# Side-chain recognition between a nanobody and a NUDIX hydrolase

The target was a NUDIX hydrolase from Chloroflexota.

Target sequence: MTDLQSQFPHLFNTTYREPIQMQFELWQTPPQDRLISNVNLVPYIGDKWLIIQVDNIFWELPGGTREPDEPFPETLKRELLEEAGVQLKSITPLGAWHCHSNAPQPYRPHLPHPDFYRYVSYGEVEIVGQPLNPSDAEQVTLVELVTLEEAIRRYKSIGRDDFAELYALTALIRDQKAQSS

Starting nanobody, numbered sequentially along the chain: EVQLVESGGGLVQAGDSLRLSCTASGRLFDTNLVAWFRQAPGKEREFVSVINWRTGYTDYADSVRGRFSISADSAKNTVYLQMNSLKPEDTAVYYCAVYEVDPFGGFLGDKREAHWGQGTQVTVSS

Structure prediction before any mutation:
């Protein structure tokens, strides 16, 4: 039986960035909605993986922060359409960063504090358009379908070994679940 | 607070070379990415080049690929932009930027915080 934490240390190691401590955990169901601050997806189409680039520089994990009174599934739907021009065909829980903040106040007034989750799922998507790129937001400069190996290389190139490992872990888990069903 | 100082700009003729420098005073603790942008009169600021000096990753805008080269000297806390085969279209104020890592920033939907220098003018006459 594989020890996933030792295989994916950049993903599972506790990270501290003042004022936040974060640790990735596997989840078979979503955390409670009221405790979720951010929702992200590892998206794929067949054997290819979708990645996005922001501001010509940053390979990013699609998703984003919840708005006031917004259930997390609606956050994910909205962010995927805005950032990548895609709609979900399937969604499966993967995990979450369990976060603890030492700040006196949450990052935004409506977000959970001091403990919260950055929830991640994976799923097949369908391309239905282009990124919306509203003028008051970060600009998505590329949306690409790539091999797993290329996605890993892209994330590592900008120092996001945690996201590289997240994609690798997702591929492993997805393939295991496909074999057992 | 990080302060960035660009230098090395000037007036040159088409075909000439210049090397720009971006030196940080203070700590670049929260990021390994330094980028160059430029802004010509009446235009939006545009991406030129980026370096991750920890990993050696570099990238360039298509308009400068093959002519410009980005490098870093971590001991001097300095990033360089070598600009060869300059064209009048390269005339702009050149800015360096350092991106501060924020646990909530960088997940799409939140603005990424950057520290900008004051800029250095590059003018290329025909």
């Amino acid at each position: 039986m594989t020890d996933l934490q030792s295989q994916f240390p950049h993903l599972f190691n506790t990270t501290y960035r003042e004022p936040i401590q974060m640790q990735f955990e596997l989840w078979q169901t979503p955390p409670q909605d009221r405790l979720i601050s951010n929702v992200n997806l590892v998206p794929y189409i067949g054997d290819k993986w979708l990645i996005i680039q922001v501001d010509n520089i940053f390979w990013e994990l699609p998703g984003g922060t919840r708005e006031p009174d917004e259930p997390f599934p609606e956050t994910l739907k909205r962010e995927l359409l805005e950032e990548a021009g895609v709609q979900l065909k399937s969604i499966t829980p993967l995990g979450a960063w369990h976060c603890h903040s030492n700040a006196p106040q949450p990052y935004r007034p409506h977000l959970p504090h001091p403990d919260f989750y950055r929830y991640v799922s994976y799923g097949e998507v369908e391309i239905v358009g282009q990124p919306l790129n509203p003028s008051d937001a970060e600009q998505v400069t590329l949306v690409e379908l790539v091999t797993l190996e290329e996605a890993i290389r892209r994330y590592k190139s900008i120092g996001r070994d945690d996201f590289a490992e997240l994609y690798a872990l997702t591929a492993l888990i997805r393939d295991q679940k496909a074999q057992s069903s | 607070e990080v302060q960035l100082v660009e230098s090395g700009g000037g007036l040159v003729q088409a075909g000439d070379s210049l090397r720009l420098s971006c030196t940080a005073s203070g700590r670049l603790f929260d990021t390994n990415l330094v980028a160059w942008f430029r802004q010509a009169p009446g235009k939006e600021r545009e991406f030129v080049s980026v370096i991750n000096w920890r990993t050696g990753y570099t990238d360039y805008a298509d308009s400068v690929r093959g002519r410009f080269s980005i490098s870093a000297d971590s001991a001097k806390n300095t990033v360089y932009l070598q600009m060869n085969s300059l064209k009048p279209e390269d005339t702009a104020v050149y800015y360096c930027a350092v991106y501060e890592v924020d646990p909530f920033g960088g997940f799409l939907g939140d603005k990424r915080e950057a520290h900008w220098g004051q800029g250095t003018q590059v003018t290329v006459s025909s």

All structures and outcomes here are a model's in silico predictions of binding, not measurements.

## CDR3 and the neighbouring loops

The mutant Y57E + V101L + P103I + F104E ranked far lower than the starting design. In the original binder, Y57 of CDR2 had rested against the target's S157 and I158. In CDR3, F104 had covered target I20, P103 had met target R17, and V101 had only grazed it. The mutant could not be placed reliably. Trading aromatic rings for carboxylates may have been costly beside the target's isoleucines, although no mutation was isolated.

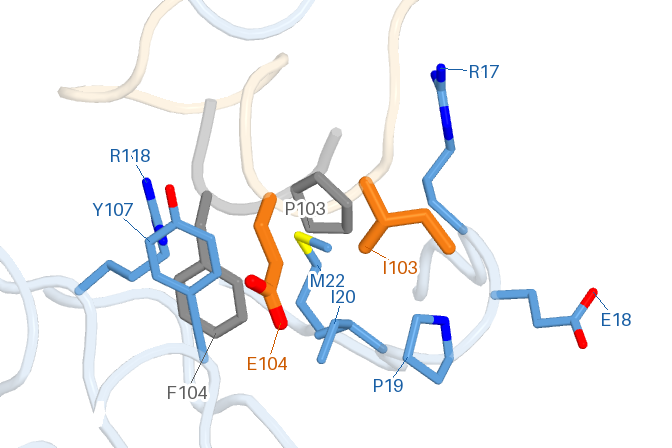
F104E and P103I near target R17, I20 and M22, with old side chains gray, new ones orange and target residues blue. In every panel, a dashed line is a polar contact in that particular model; the description keeps to bonds found in a majority of the models.

L108F + R112L, both in CDR3, scored below the starting design. Binder L108 had lain against the target's V54, E60 and E83, whereas the phenylalanine settled among I20, M22, C99 and F116. The new L112 still touched target F58 but could not form the arginine's salt bridges to E60 and E138. The added hydrophobic contact may not have repaid that loss.

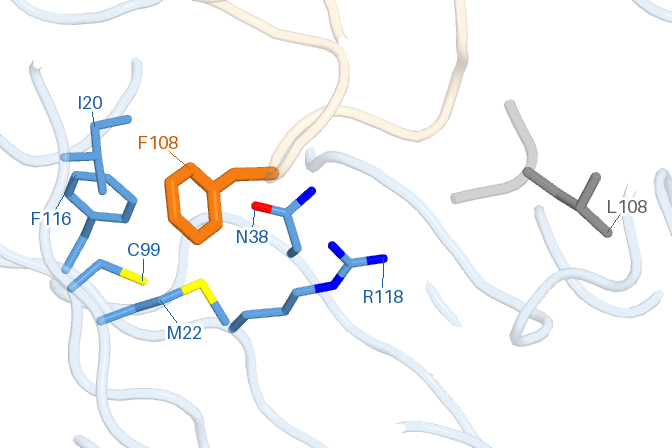
L108F with target I20, M22, C99 and F116, the old binder overlaid on the new pose.

With L33Y + Y99V + F107T + D110G, the modelled interaction became far weaker. Binder L33 in CDR1 had contacted the target's F58 and I158, and Y99 in CDR3 its I57 and F58. Binder F107 had leaned on target R118 and F163, while D110 had paired with target R108. No dependable pose remained to show which loss mattered, and the starting design stayed in place.

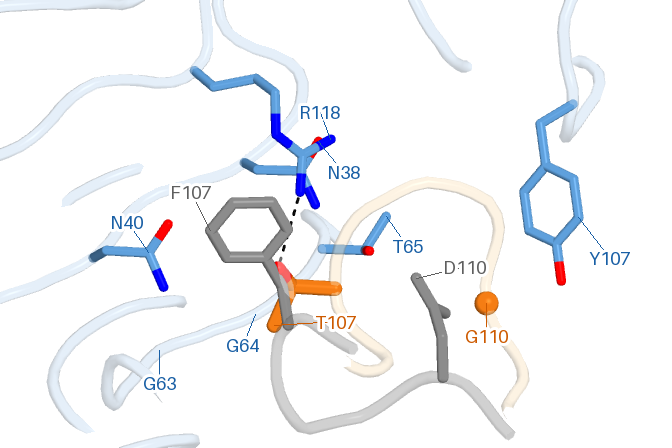
F107T and D110G near target N38, T65, Y107 and R118.

## CDR2 and the target's K156–D161 segment

T55R + Y99W outperformed the starting design in silico and became the best design so far. In CDR2, T55 had hydrogen-bonded to the backbone of target S157. The longer arginine bonded to the backbone of K156 and added a salt bridge to D161. Binder W99 met target I57 and F58 as tyrosine had, and binder R112 gained close contact with target E60. The new charge pair was a plausible source of the gain, though the mutations came together.

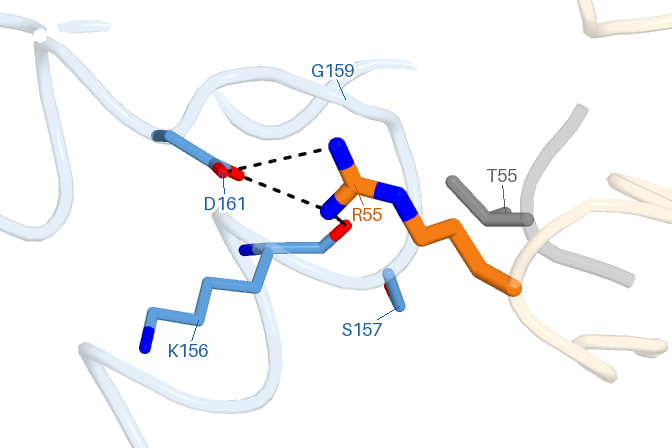
T55R with target K156, S157, G159 and D161.

R55Q + L108K scored far below the best design so far. Glutamine kept a hydrogen bond to target D161 but lost both the charge pairing and the bond to K156. Binder L108 had held no stable contact in the best design so far, while K108 touched target E79 and E83 and made a backbone hydrogen bond with T65. These additions apparently could not offset the losses, which included binder V50's contact with target I57.

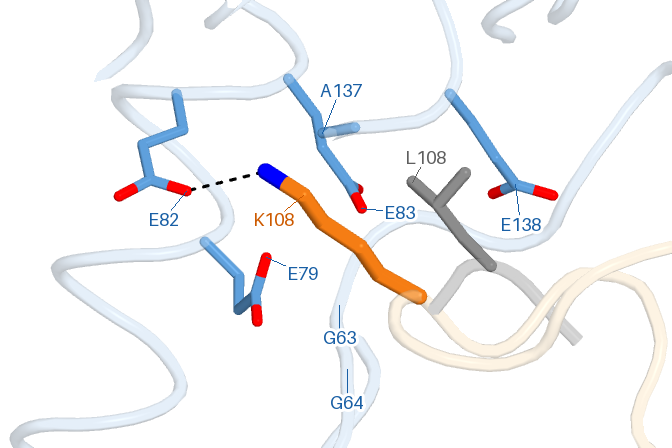
L108K near target G63, E79, E83 and E138.

F107W + L108R ranked about level with the best design so far and was not kept. Tryptophan retained the phenylalanine's contacts with target W97, R118 and F163 and added M22 and N38. Arginine reached where leucine had not, forming salt bridges to target E83 and E138, while binder R112 lost some contact with E60. The contacts did not explain why a richer interface brought no gain.

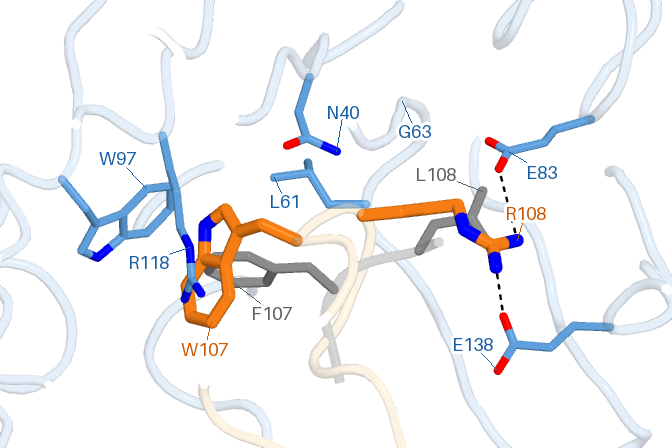
L108R and F107W with target E83, W97, R118 and E138.

L33D + R55V underperformed by a wide margin in silico. Aspartate put a charge where leucine had met the target's nonpolar F58 and I158, and valine lacked arginine's polar reach toward K156 and D161. Either could have been damaging, and the model found no convincing arrangement for the complex.

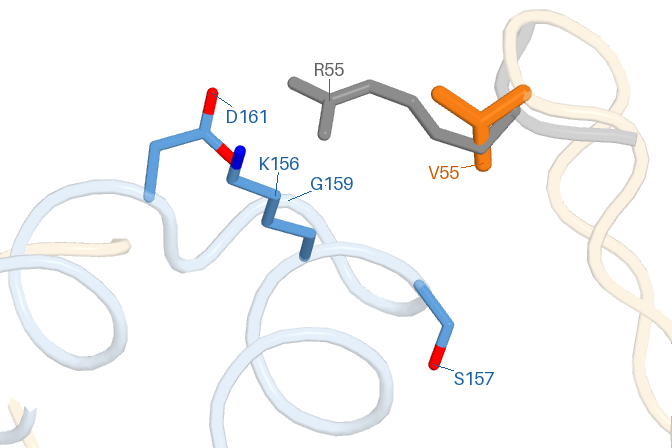
R55V with target K156 and D161, the mutant overlaid on the earlier design's pose.

The modelled interaction was also far weaker for R55Y + R112K, whose pose was too uncertain to interpret. Tyrosine could not reproduce binder R55's salt bridge to target D161. Lysine preserved the charge at 112, but not the flat guanidinium group of the arginine that had lain against target F58 and paired with E60 and E138.

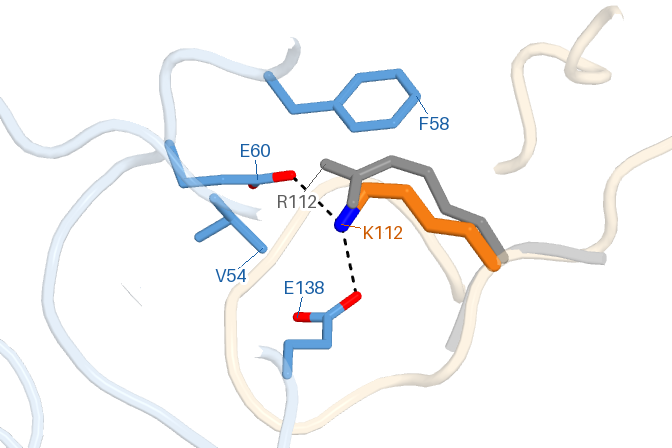
R112K near target V54, F58, E60 and E138.

## The target's I57–F58 patch and the CDR3 loop

W99Q + G106A + F107M + K111R ranked far lower than the best design so far and gave no trustworthy pose. Binder W99 had covered target I57 and F58, and F107 had met W97, R118 and F163. Binder G106 and K111 had only brushed target E60 and E138, respectively. Losing the aromatic surfaces was one possible cause, but the four mutations could not be separated.

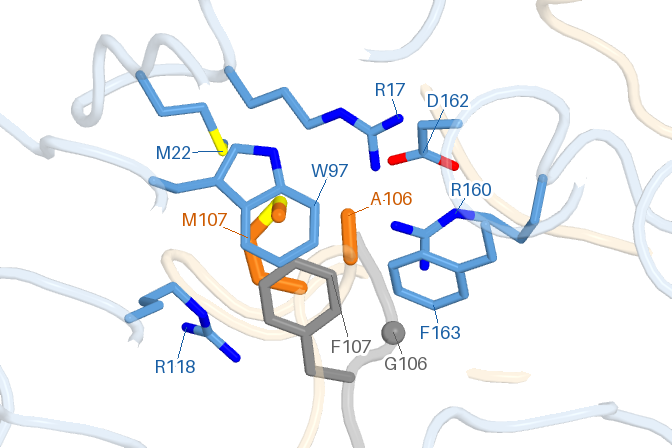
F107M and G106A near target M22, W97, R118 and F163.

A35L + D110V likewise scored far below the best design so far. Binder A35, in CDR1, had been at the fringe of target I57, and D110 had made glancing contact with target N38, T65 and E138. Such light contacts did not account for the result. Leucine may have crowded a tight space, but there was no reliable pose in which to check.

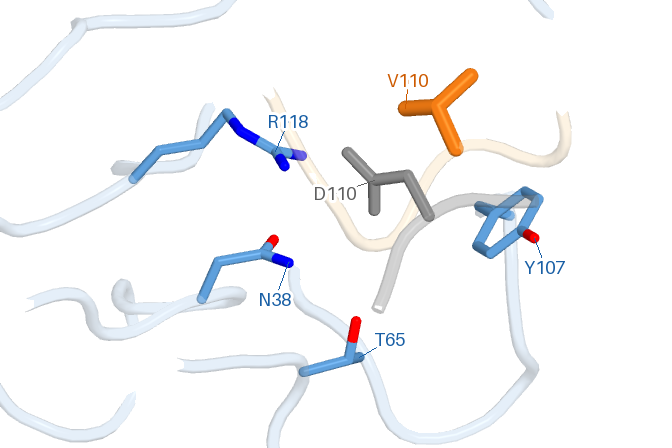
D110V with target N38, T65, Y107 and R118, the mutant overlaid on the earlier design's pose.

V50T + Y57D + W99Y + D110E made the modelled interaction far weaker. Binder Y99 kept tryptophan's partners, target I57 and F58, and D57 stayed beside target S157. At 110, glutamate replaced faint contacts with a salt bridge to target R17. However, T50 in CDR2 lost valine's contact with target I57, binder L33 left F58, and binder N52 and R55 lost their hydrogen bonds to the target backbone. This loosening around CDR1 and CDR2 probably outweighed the new charge pair.

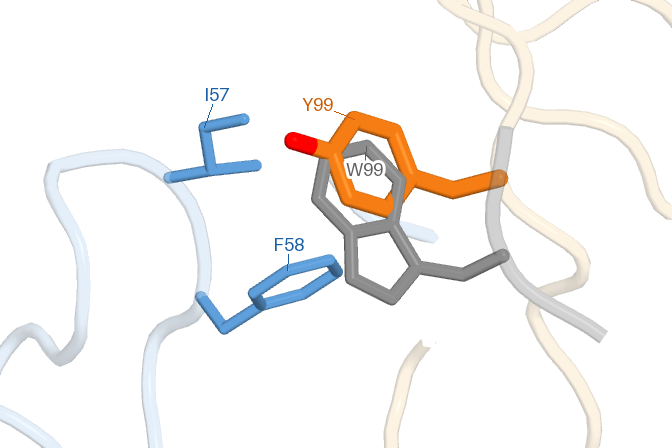
W99Y beside target I57 and F58.

## The middle of CDR3

G106M + L108M left the modelled interaction essentially unchanged and was not adopted. Binder M106 reached target M22, where glycine had only skimmed E60. M108 brushed target T65, little more than leucine had done, and binder R112 lost some contact with E60. The small gains and losses may have cancelled.

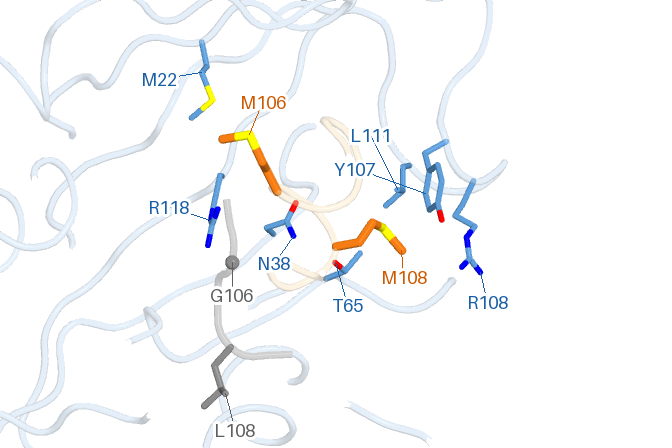
L108M and G106M with target M22, N38 and T65, the old binder overlaid on the new pose.

R55Y + G106K fell far below the best design so far in the ranking. Lysine gave binder position 106 a salt bridge to target E138. The pose shifted, however, and Y55 only grazed target H10 and D161, without arginine's bonds to K156 and D161. Both mutants carrying R55Y had fared badly, which suggested that tyrosine suited this site poorly.

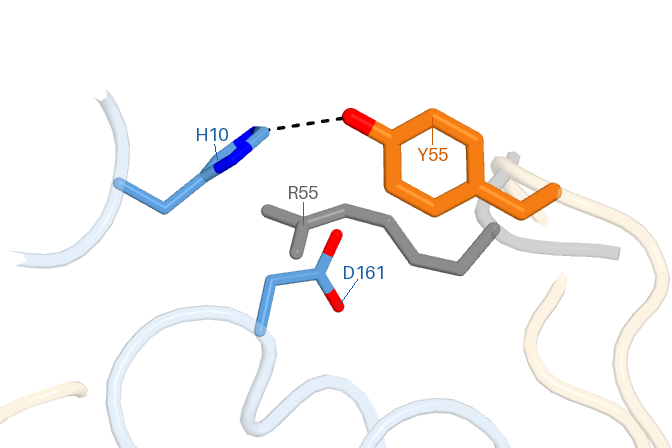
R55Y near target H10 and D161, the old binder overlaid on the new pose.

G105Y + F107L scored above the best design so far and took its place. Binder G105 had hardly touched target R160, whereas tyrosine lay against E60 and E138 and hydrogen-bonded to E138. L107 gave up target W97 and F163, kept R118, and gained N38 and F116. Binder F104 also reached target Y16, and the G106 backbone bonded to N38, though R112 again lost some contact with E60. Together the mutations seemed to seat the loop better.

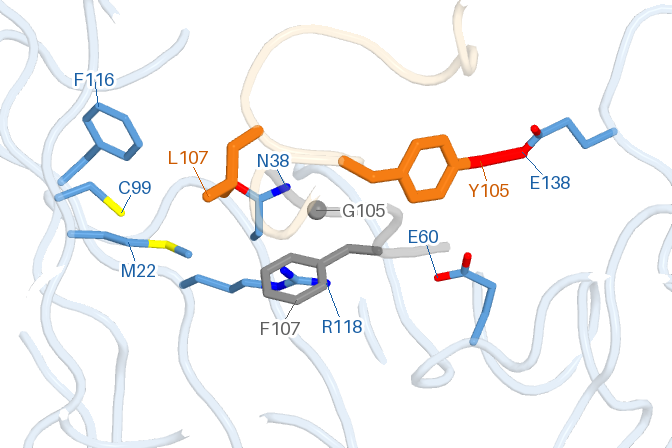
F107L and G105Y with target N38, E60, F116, R118 and E138, the old binder overlaid on the new pose.

R55W + D110K underperformed the new best design in silico. Tryptophan preserved the hydrogen bond to the backbone of target K156 but lost the salt bridge to D161. K110 rested against target Y107, which aspartate had only brushed. The result hinted that the backbone bond could not stand in for the charge pair, although the lysine may have contributed.

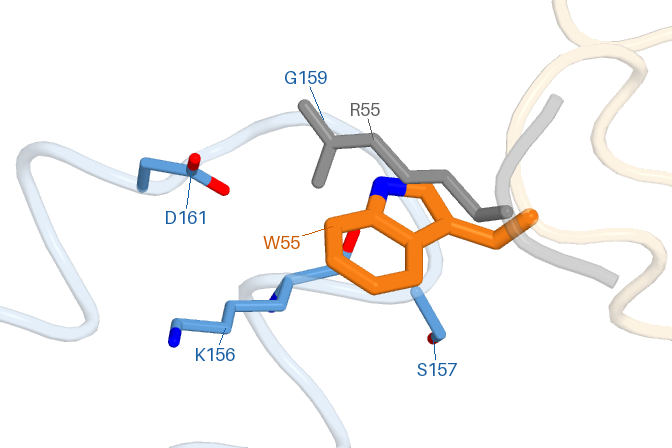
R55W with target K156, S157, G159 and D161.

L108G + D110E scored about the same as the best design so far and was set aside. Glycine surrendered leucine's contact with target I20 but made backbone hydrogen bonds with N38 and T65. E110 went beyond aspartate's light contacts, bonding to target Y107 and pairing with R118. Meanwhile binder F104 left target T15 and Y16, and Y105 left E60, so polar gains apparently balanced lost packing.

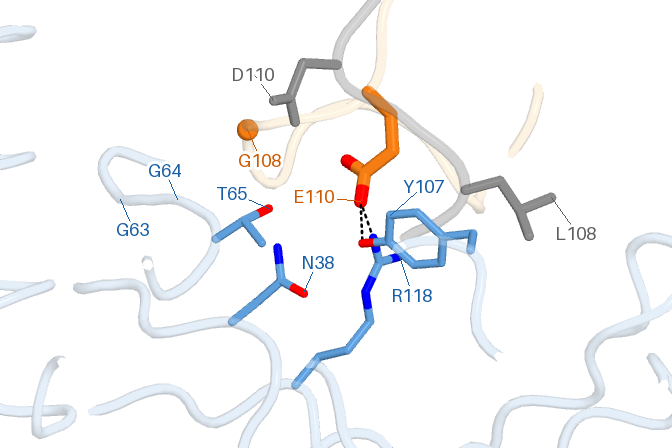
L108G and D110E with target N38, T65, Y107 and R118, the old binder overlaid on the new pose.

## CDR3 and the target's glutamates

The modelled interaction grew stronger with W99Y + G106R + D110R + R112H, and all four mutations were carried forward. Binder R106 kept glycine's backbone bond to target N38, added hydrogen bonds to T65 and the G63 backbone, and formed salt bridges with E83 and E138. H112 gave up arginine's salt bridges but stayed against target F58 and hydrogen-bonded to E60. Y99 still covered target I57 and F58. R110, replacing a loosely engaged aspartate, lay against target R17 despite their like charges. R106 plausibly took over the pairing with the acidic cluster, but its share of the gain was not isolated.

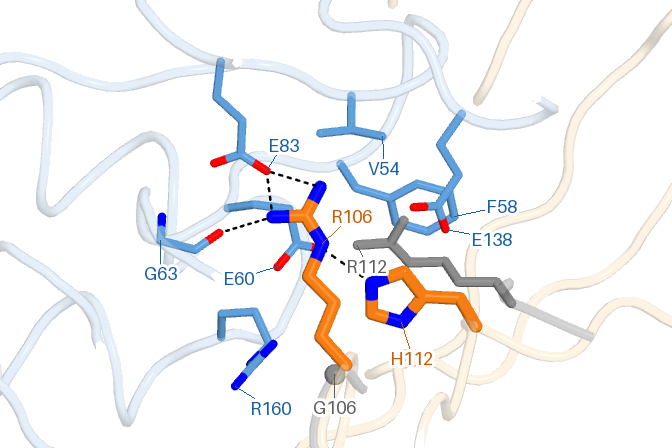
G106R and R112H with target F58, E60, G63, E83 and E138.

R106Q + H112Y ranked lower than the best design so far. Glutamine exchanged arginine's network, including the salt bridges to target E83 and E138, for a hydrogen bond to E60. Y112 touched target F58 and E60 and bonded to R160 instead of E60. Binder Y105 also lost its hold on target E60 and E138. Weaker engagement of the glutamates was a likely explanation.

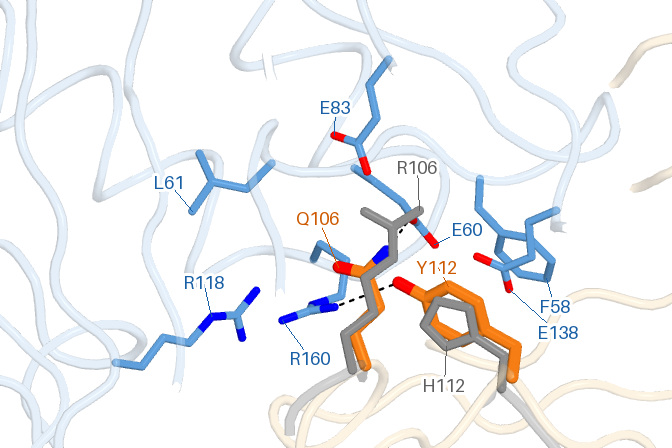
R106Q and H112Y with target F58, E60, E83, E138 and R160.

## The interface as a whole

The best design overall carried T55R + G105Y + G106R + F107L + D110R + R112H, with position 99 back at tyrosine. It ranked far higher than the starting design, and its interface was predicted with confidence.

Its sequence was: EVQLVESGGGLVQAGDSLRLSCTASGRLFDTNLVAWFRQAPGKEREFVSVINWRRGYTDYADSVRGRFSISADSAKNTVYLQMNSLKPEDTAVYYCAVYEVDPFYRLLGRKHEAHWGQGTQVTVSS

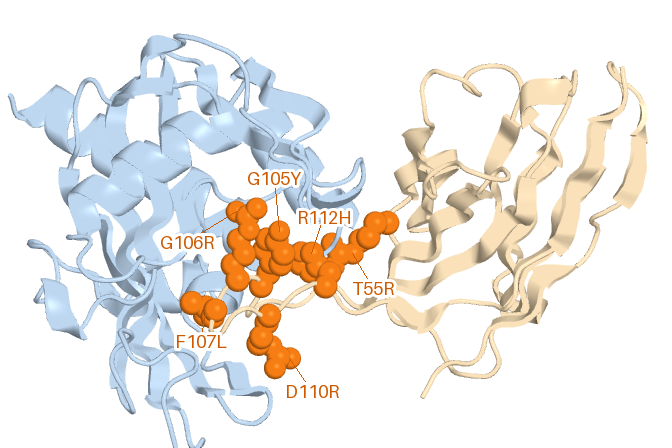
The final complex, with the target pale blue, the binder pale orange and side chains that differ from the start as orange spheres.

The predictions favored nonpolar cover for the target's I57, F58 and I158, supplied by binder L33, Y57, framework F37 and F47, and a tyrosine or tryptophan at 99. Binder F104, L107 and L108 covered a second patch around target I20. Beside the target's K156–D161 segment, the preferred residue was arginine at binder position 55, pairing with D161 while binder N52 held the S157 backbone.

Across the target's glutamates, the favored combination was binder R106 for E83 and E138, Y105 for E60 and E138, and H112 for E60 and nearby F58. Binder E100 and D102 paired with target R17. Positions 108 and 110 appeared more permissive, accepting varied side chains in suitable company.

The predictions argued against replacing binder R55 or R106 with neutral residues, and against putting acids at binder positions 33, 57 or 104 or a non-aromatic residue at 99. Because every mutant combined mutations, these preferences remained inferences. Extra salt bridges did not reliably raise a design's rank, particularly when established contacts were lost elsewhere.